Student: What is the target, and where does the binder sit?

Tutor: It is the lichenan-specific enzyme IIB component of a bacterial phosphotransferase system. The binder, a nanobody, sits against a strand and its neighbouring helices. All structures and outcomes here come from computation, not from experiment.

Student: I number residues sequentially along each chain, without an antibody scheme.

The target is: MKILLVCAGGMSTSLVMKKIRAAFGEDEADWSVNADSVENLEQIIDDYDVVLLGPQIGYKKNQLLEMAKEKNKPLDVINSMDYGMGNGINILKQIKKMINK

The starting nanobody is: QVQLQESGGGLVQTGGSLRLSCKASGRISRISSMAWSRQAPGKQREFVASIDVDVGRTYYSGSVKGRFTVSRDNAKETVYLQMNDLKPEDSAVYYCAADEVSYGFGSDDDYDYWGRGTQVTVSS

A model of the two together, with the target as the first chain:
Amino acid sequence: MKILLVCAGGMSTSLVMKKIRAAFGEDEADWSVNADSVENLEQIIDDYDVVLLGPQIGYKKNQLLEMAKEKNKPLDVINSMDYGMGNGINILKQIKKMINK
Amino acid sequence: QVQLQESGGGLVQTGGSLRLSCKASGRISRISSMAWSRQAPGKQREFVASIDVDVGRTYYSGSVKGRFTVSRDNAKETVYLQMNDLKPEDSAVYYCAADEVSYGFGSDDDYDYWGRGTQVTVSS
């Protein structure tokens, strides 16, 4: 699974990405955590399996969701409390629910 | 542990070209991105270019876009920086960096692994 985190251009999500990566177990051994700006999303979304929006661009969910559905890519906003706390375990659980349901 | 070794630095005339290499060794199976940064004397280290190891997507700073090209070998152990049309302001120590997550923003502040650097000097 290739996980894509999307945020506004120039914003760093490195801490959250590293917390998600650290939560990987044996079942996620070949998974990856990737980030890019929302401006690039439509051009790059086909390279990834699941898309998470940073809370700061959560307002863009409805706009982006139609494009993501057309490409069969799950897309949702990261839970804002888990993002703020860097709770990689909970964010990984959110990702797994998005992929399986 | 991941070890990074840069090579290919040297002295070159303005307008010339150099190709830098960075070989990764150790526990490299978890590496998702590799990057190049540079630091000139008296200046802060700045991002130059990066590549996603699996997908091969590349990112460049505005100052090098169109002149520099980052690439990787098929084994994903070595990353290259082809530097064309070199200018005196490109003179710096060039560092290789790597991380277990892939960044798409042109920032290297959070990379976990760093090489020792290789000097590039562009003469007027």

The first design makes R30E and R57K in the binder. Arg30 in CDR1 lies against the target's like-charged Arg21, while Arg57 in CDR2 touches Ile44 and forms a salt bridge with Asp47. What happens?

Tutor: Computed binding goes far down, and the nanobody has no reliable placement. Glutamate would seem to suit Arg21, and lysine keeps the positive charge, so the contacts don't explain the drop.

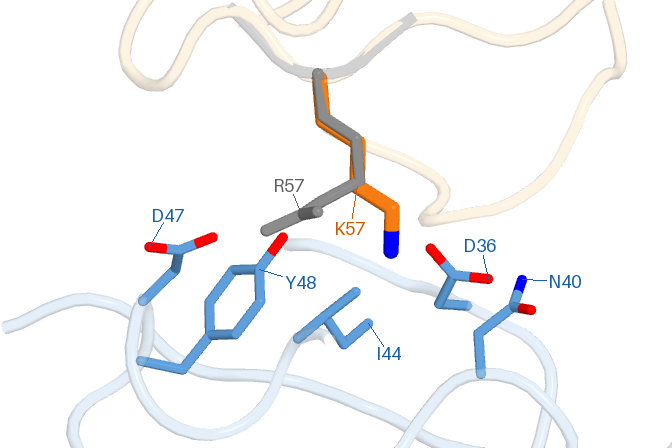
R57K laid onto the earlier pose near target Ile44 and Asp47, with the old side chain gray, the new one orange and target residues blue. Here and below, any dashes link polar atoms that lie close in one sampled model; the text counts only contacts that most of the models share.

Student: What about V55L, D99G and V101L? Val55 touches target Lys2 and Asp47. In CDR3, Asp99 pairs with target Lys18, and Val101 nestles among Met17, Lys18, Arg21 and Val33.

Tutor: This is a far poorer predicted binder, with no trustworthy pose. Losing the salt bridge or crowding in longer side chains could each contribute.

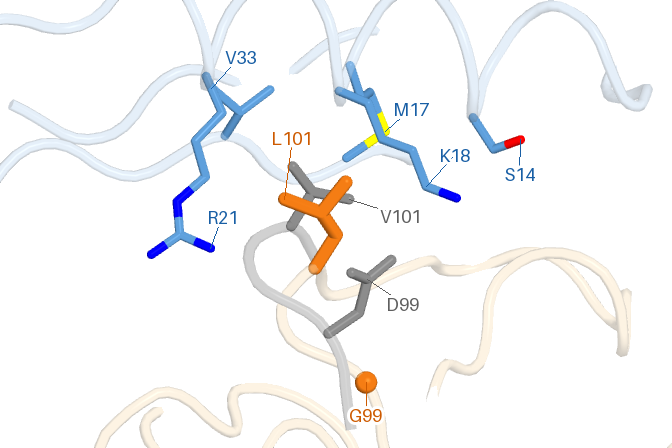
V101L and D99G beside target Met17, Lys18, Arg21 and Val33.

Student: And R57S with F105W? Arg57 meets target Ile44 and Asp47, and Phe105 rests on Cys7, Asp36 and Ser37.

Tutor: It is predicted to bind much more weakly, and its contacts are uncertain. Tryptophan may be too bulky, though serine also gives up arginine's reach and charge.

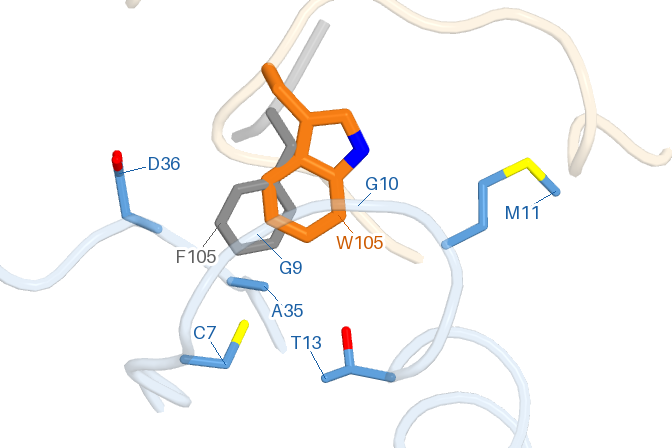
F105W near target Cys7, Met11 and Asp36.

Student: Suppose those same residues get milder substitutions, R57K and F105L?

Tutor: Computed binding again falls steeply, without a settled pose. Keeping charge and hydrophobicity is apparently not enough, so shape may matter at either position.

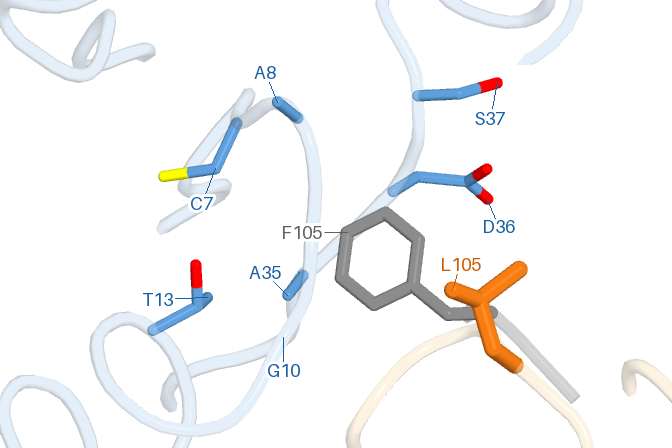
F105L near target Cys7, Asp36 and Ser37.

Student: Next come Y103R, G104I and F105H. Besides Phe105, this replaces Tyr103, which touches target Ser14 and Met17 and hydrogen-bonds to Lys18, and Gly104, which pairs its backbone with target Ala35.

Tutor: The design is a much poorer predicted binder and cannot be placed reliably. Arginine might repel Lys18, and branched isoleucine might strain a loop that uses glycine's flexibility.

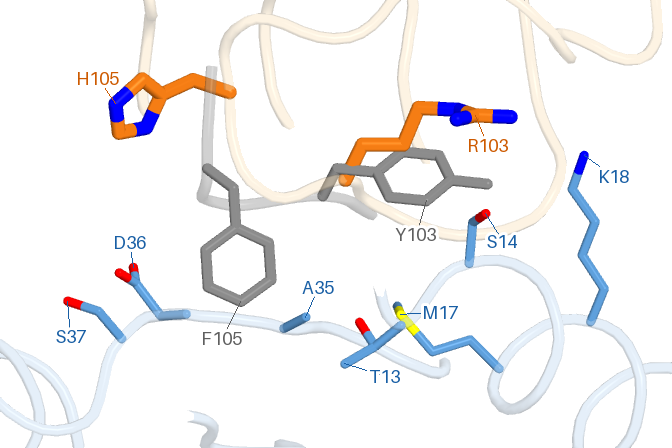
F105H and Y103R near target Met17, Lys18 and Asp36.

Student: How do V55F and S102D fare? Val55 lies on target Lys2 and Asp47, while Ser102 touches Asn34 and makes backbone hydrogen bonds with Val33 and Ala35.

Tutor: Computed binding drops sharply, leaving no dependable pose. A charge beside the paired backbones could be costly to strip of water, or the ring may not fit at position 55.

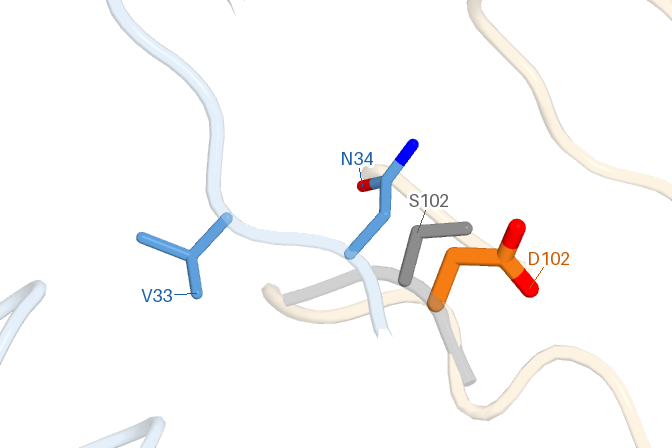
S102D beside target Val33 and Asn34.

Student: What of R30D and F105Y? Arg30 faces target Arg21, and Phe105 covers Cys7, Asp36 and Ser37.

Tutor: It is predicted to bind more weakly, so the start remains the incumbent, our best so far. Asp30 forms a salt bridge with target Arg21, while Tyr105 rests on Met11 instead. The added hydroxyl may displace the ring, outweighing the new charge pair.

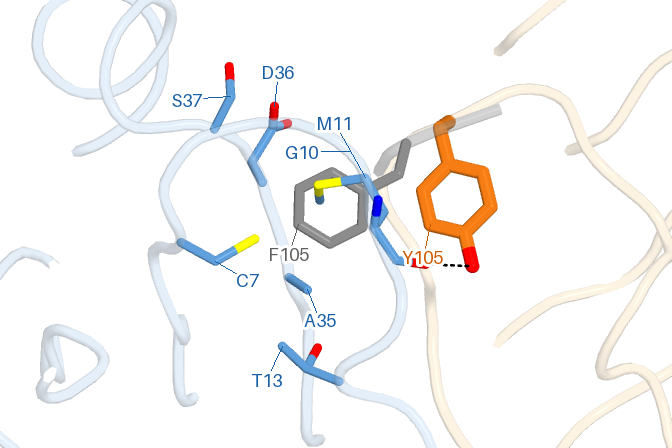
F105Y near target Cys7, Met11 and Asp36.

Student: Then D52N, R57N and Y103F? Asp52 grazes target Asn34, Arg57 meets Ile44 and Asp47, and Tyr103 contacts Ser14, Met17 and Lys18.

Tutor: Computed binding goes up, and this becomes the incumbent. Asn52 hydrogen-bonds to target Asn34, and Phe103 lies against Ser14 and Lys18. Asn57 only brushes the target, and Phe105 leaves Ser37. The new hydrogen bond or the ring's fit may outweigh those losses, but no substitution can take the credit alone.

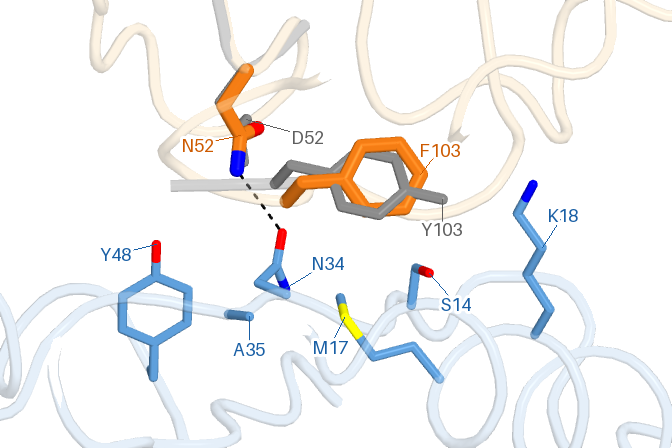
Y103F and D52N with target Ser14, Lys18 and Asn34.

Student: From there, what do F103V and G104A do? Phe103 sits on target Ser14 and Lys18, and Gly104 now scarcely reaches Ala35.

Tutor: They give a far poorer predicted binder. Val103 touches target Ser14, Met17 and Ala35, while Ala104 bonds to the Ala35 backbone and touches Asp36. Despite other new contacts, Val101 leaves target Arg21 and Val33, and Ser102 loses its backbone bond to Val33. The loop probably shifts out of its seat.

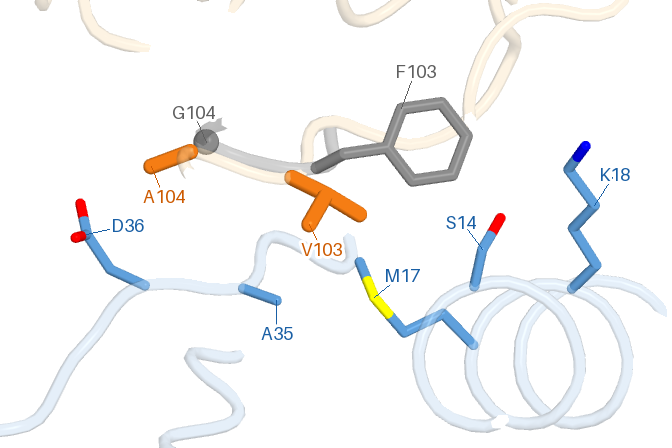
F103V and G104A near target Ser14, Met17, Ala35 and Asp36.

Student: And R30K with D112E? Arg30 is near target Arg21, and Asp112 forms a salt bridge with Lys18.

Tutor: It is predicted to bind much more weakly. Lys30 makes a backbone hydrogen bond with target Arg21, which also pairs with binder Glu100, but Glu112 has no lasting contact. Val101 and Ser102 lose the same contacts as in the previous design, suggesting that even charge-preserving substitutions can unseat CDR3.

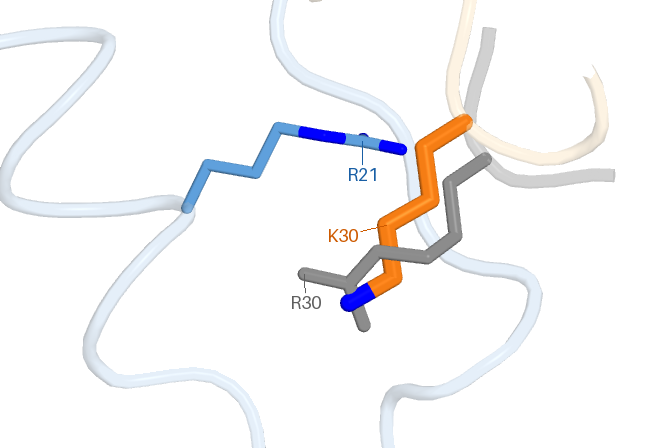
R30K beside target Arg21.

Student: What about R30H and S102Y? Arg30 neighbours target Arg21, and Ser102 runs along Val33, Asn34 and Ala35.

Tutor: Computed binding goes down a long way. His30 hydrogen-bonds to target Arg21, and Tyr102 holds Asn34 and Ala35 but not Val33. Binder Asn52 and Tyr59 lose their hydrogen bonds too. Perhaps the large ring pries the nanobody off the strand.

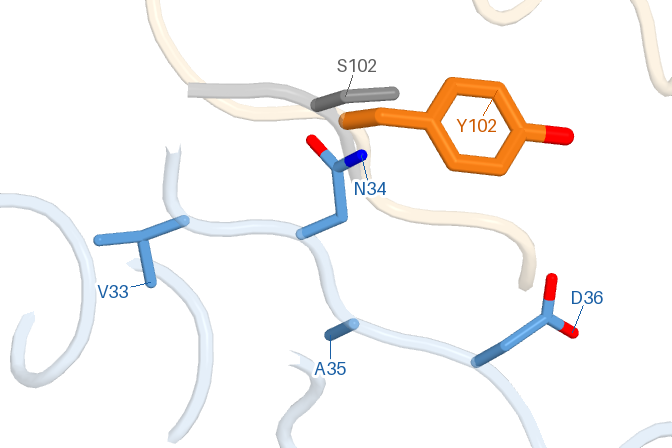
S102Y along target Val33, Asn34 and Ala35.

Student: Consider V55M and F103E. Val55 touches target Asp47, and Phe103 touches Ser14 and Lys18.

Tutor: That is a much poorer predicted binder, with no clear pose. Glutamate could in principle pair with Lys18, but may not replace the ring's packing. Methionine's share is unknown.

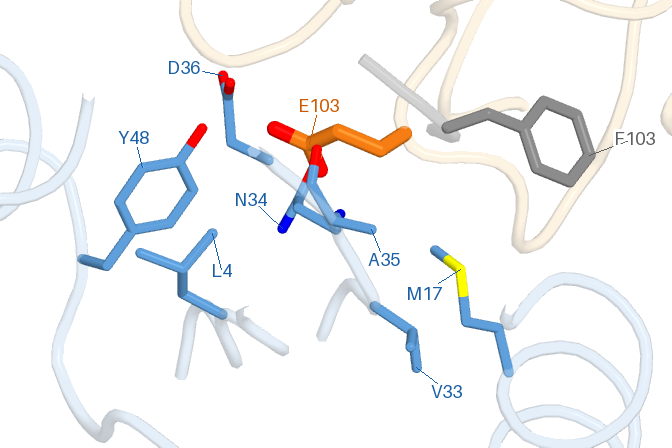
F103E laid onto the earlier pose, with target Met17, Val33 and Ala35.

Student: How about D54N and S102A? Asp54 skims target Ser32, and Ser102 pairs with the backbone of Val33 and Ala35.

Tutor: This is predicted to bind more tightly, and both substitutions join the incumbent. Asn54 hydrogen-bonds to target Ser32. Ala102 keeps the backbone pairing and the contact with Asn34, so the serine hydroxyl seems dispensable. Either substitution could supply the gain.

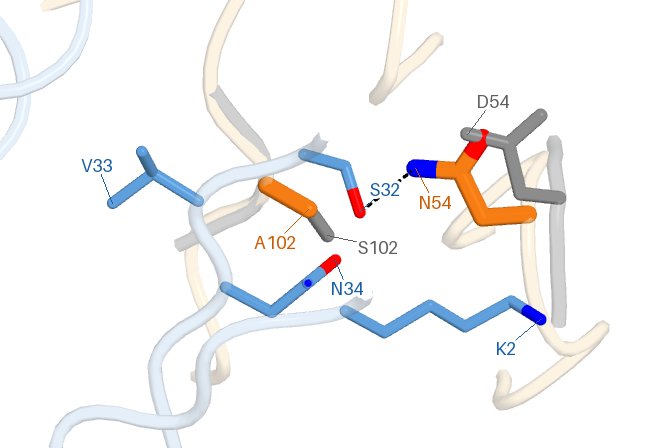
S102A and D54N with target Ser32, Val33 and Asn34.

Student: What follows from Y59Q and F105G? Tyr59 hydrogen-bonds to target Asp36, and Phe105 now leans on Ser12.

Tutor: Computed binding falls greatly, and the placement becomes uncertain. Removing both rings probably costs contact surface, and glycine may loosen the loop.

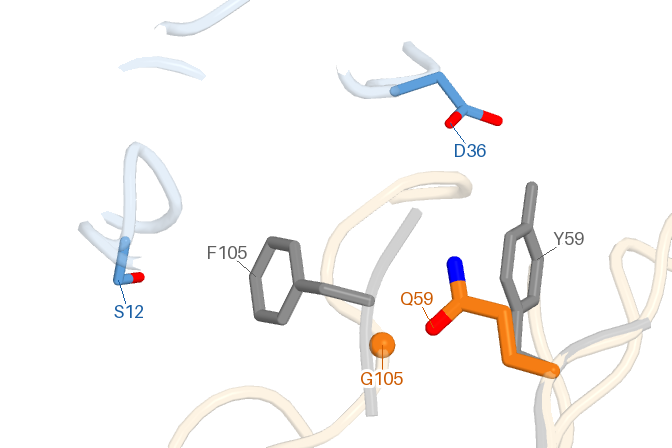
F105G and Y59Q laid onto the earlier pose near target Ser12 and Asp36.

Student: And N57Q, Y59Q and D110N? Asn57 brushes target Asp36, Ile44, Asp47 and Tyr48. Tyr59 bonds to target Asp36, and Asp110 to Ser14 and Lys18.

Tutor: It is a poorer predicted binder. Gln57 hydrogen-bonds to target Asp47 and Tyr48, but Gln59 finds no steady partner, and Asn110 keeps only the backbone bond with Lys18. The lost bonds to Asp36 and Ser14 likely outweigh the gains.

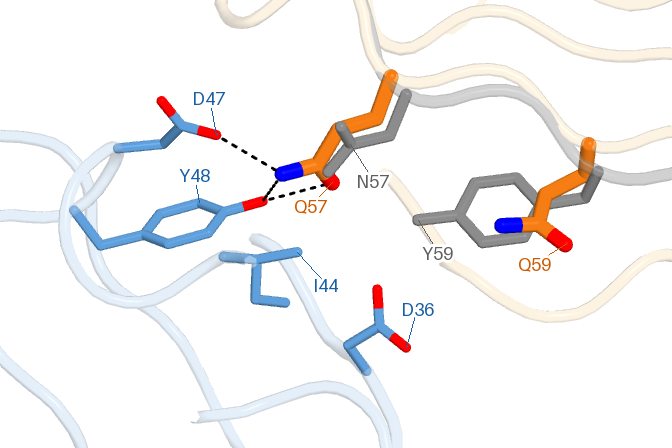
N57Q and Y59Q near target Asp36, Asp47 and Tyr48.

Student: What about N57R and S107Y? Asn57 has only those glancing contacts, and Ser107 has no stable one.

Tutor: Computed binding goes up, giving a new incumbent. The restored Arg57 touches target Ile44 and now forms its salt bridge with Asp36. Tyr107 hydrogen-bonds to the backbone of target Gly10. Elsewhere, Asn54 bonds to target Asn34, and Val55 leaves Lys2. Both longer side chains plausibly help by reaching farther, though their effects aren't separated.

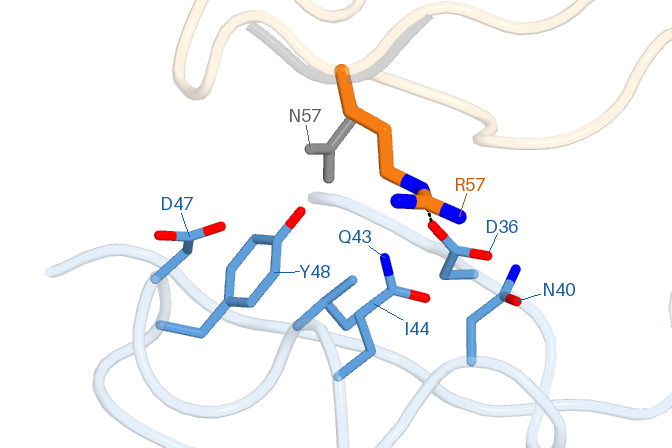
N57R near target Asp36, Ile44 and Asp47.

Student: Which design is best overall?

Tutor: That one, carrying D52N, D54N, S102A, Y103F and S107Y. It is predicted to bind far more tightly than the start, with a confidently modelled interface.

Its sequence is: QVQLQESGGGLVQTGGSLRLSCKASGRISRISSMAWSRQAPGKQREFVASINVNVGRTYYSGSVKGRFTVSRDNAKETVYLQMNDLKPEDSAVYYCAADEVAFGFGYDDDYDYWGRGTQVTVSS

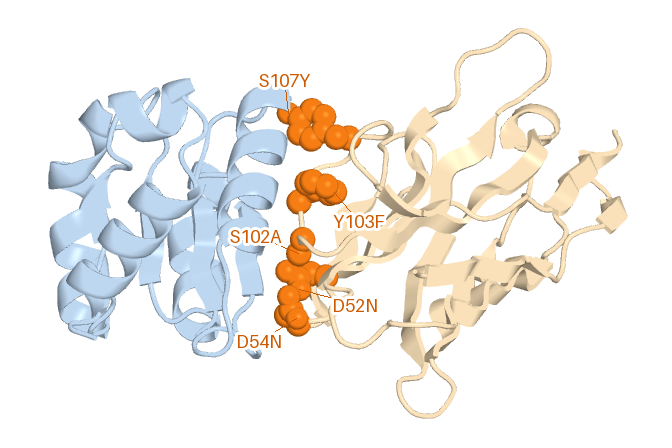
The whole final complex, with the target pale blue, the binder pale orange and side chains that differ from the start as orange spheres.

Student: So what does this target want from a binder?

Tutor: The predictions favor a CDR3 whose backbone pairs with target Val33 and Ala35, with a small residue at 102 between a compact, hydrophobic Val101 and an aromatic ring at 103. Binder Asp99 and Asp112 answer the charge of target Lys18, Asp110 bonds to Ser14, and Tyr107 reaches Gly10. In CDR2, they favor neutral amides at 52 and 54 facing target Asn34, valine at 55 against Asp47 and Tyr48, and Arg57 and Tyr59 engaging Asp36.

They disfavor bulk or charge at 102, losing the ring at 59 or 103, and replacing Gly104 or Phe105. Changing Arg30 never yields a better design here, despite its like-charged neighbour. Since every design combines substitutions, these are inferences, but new contacts do not appear to make up for pulling CDR3 away from the target strand.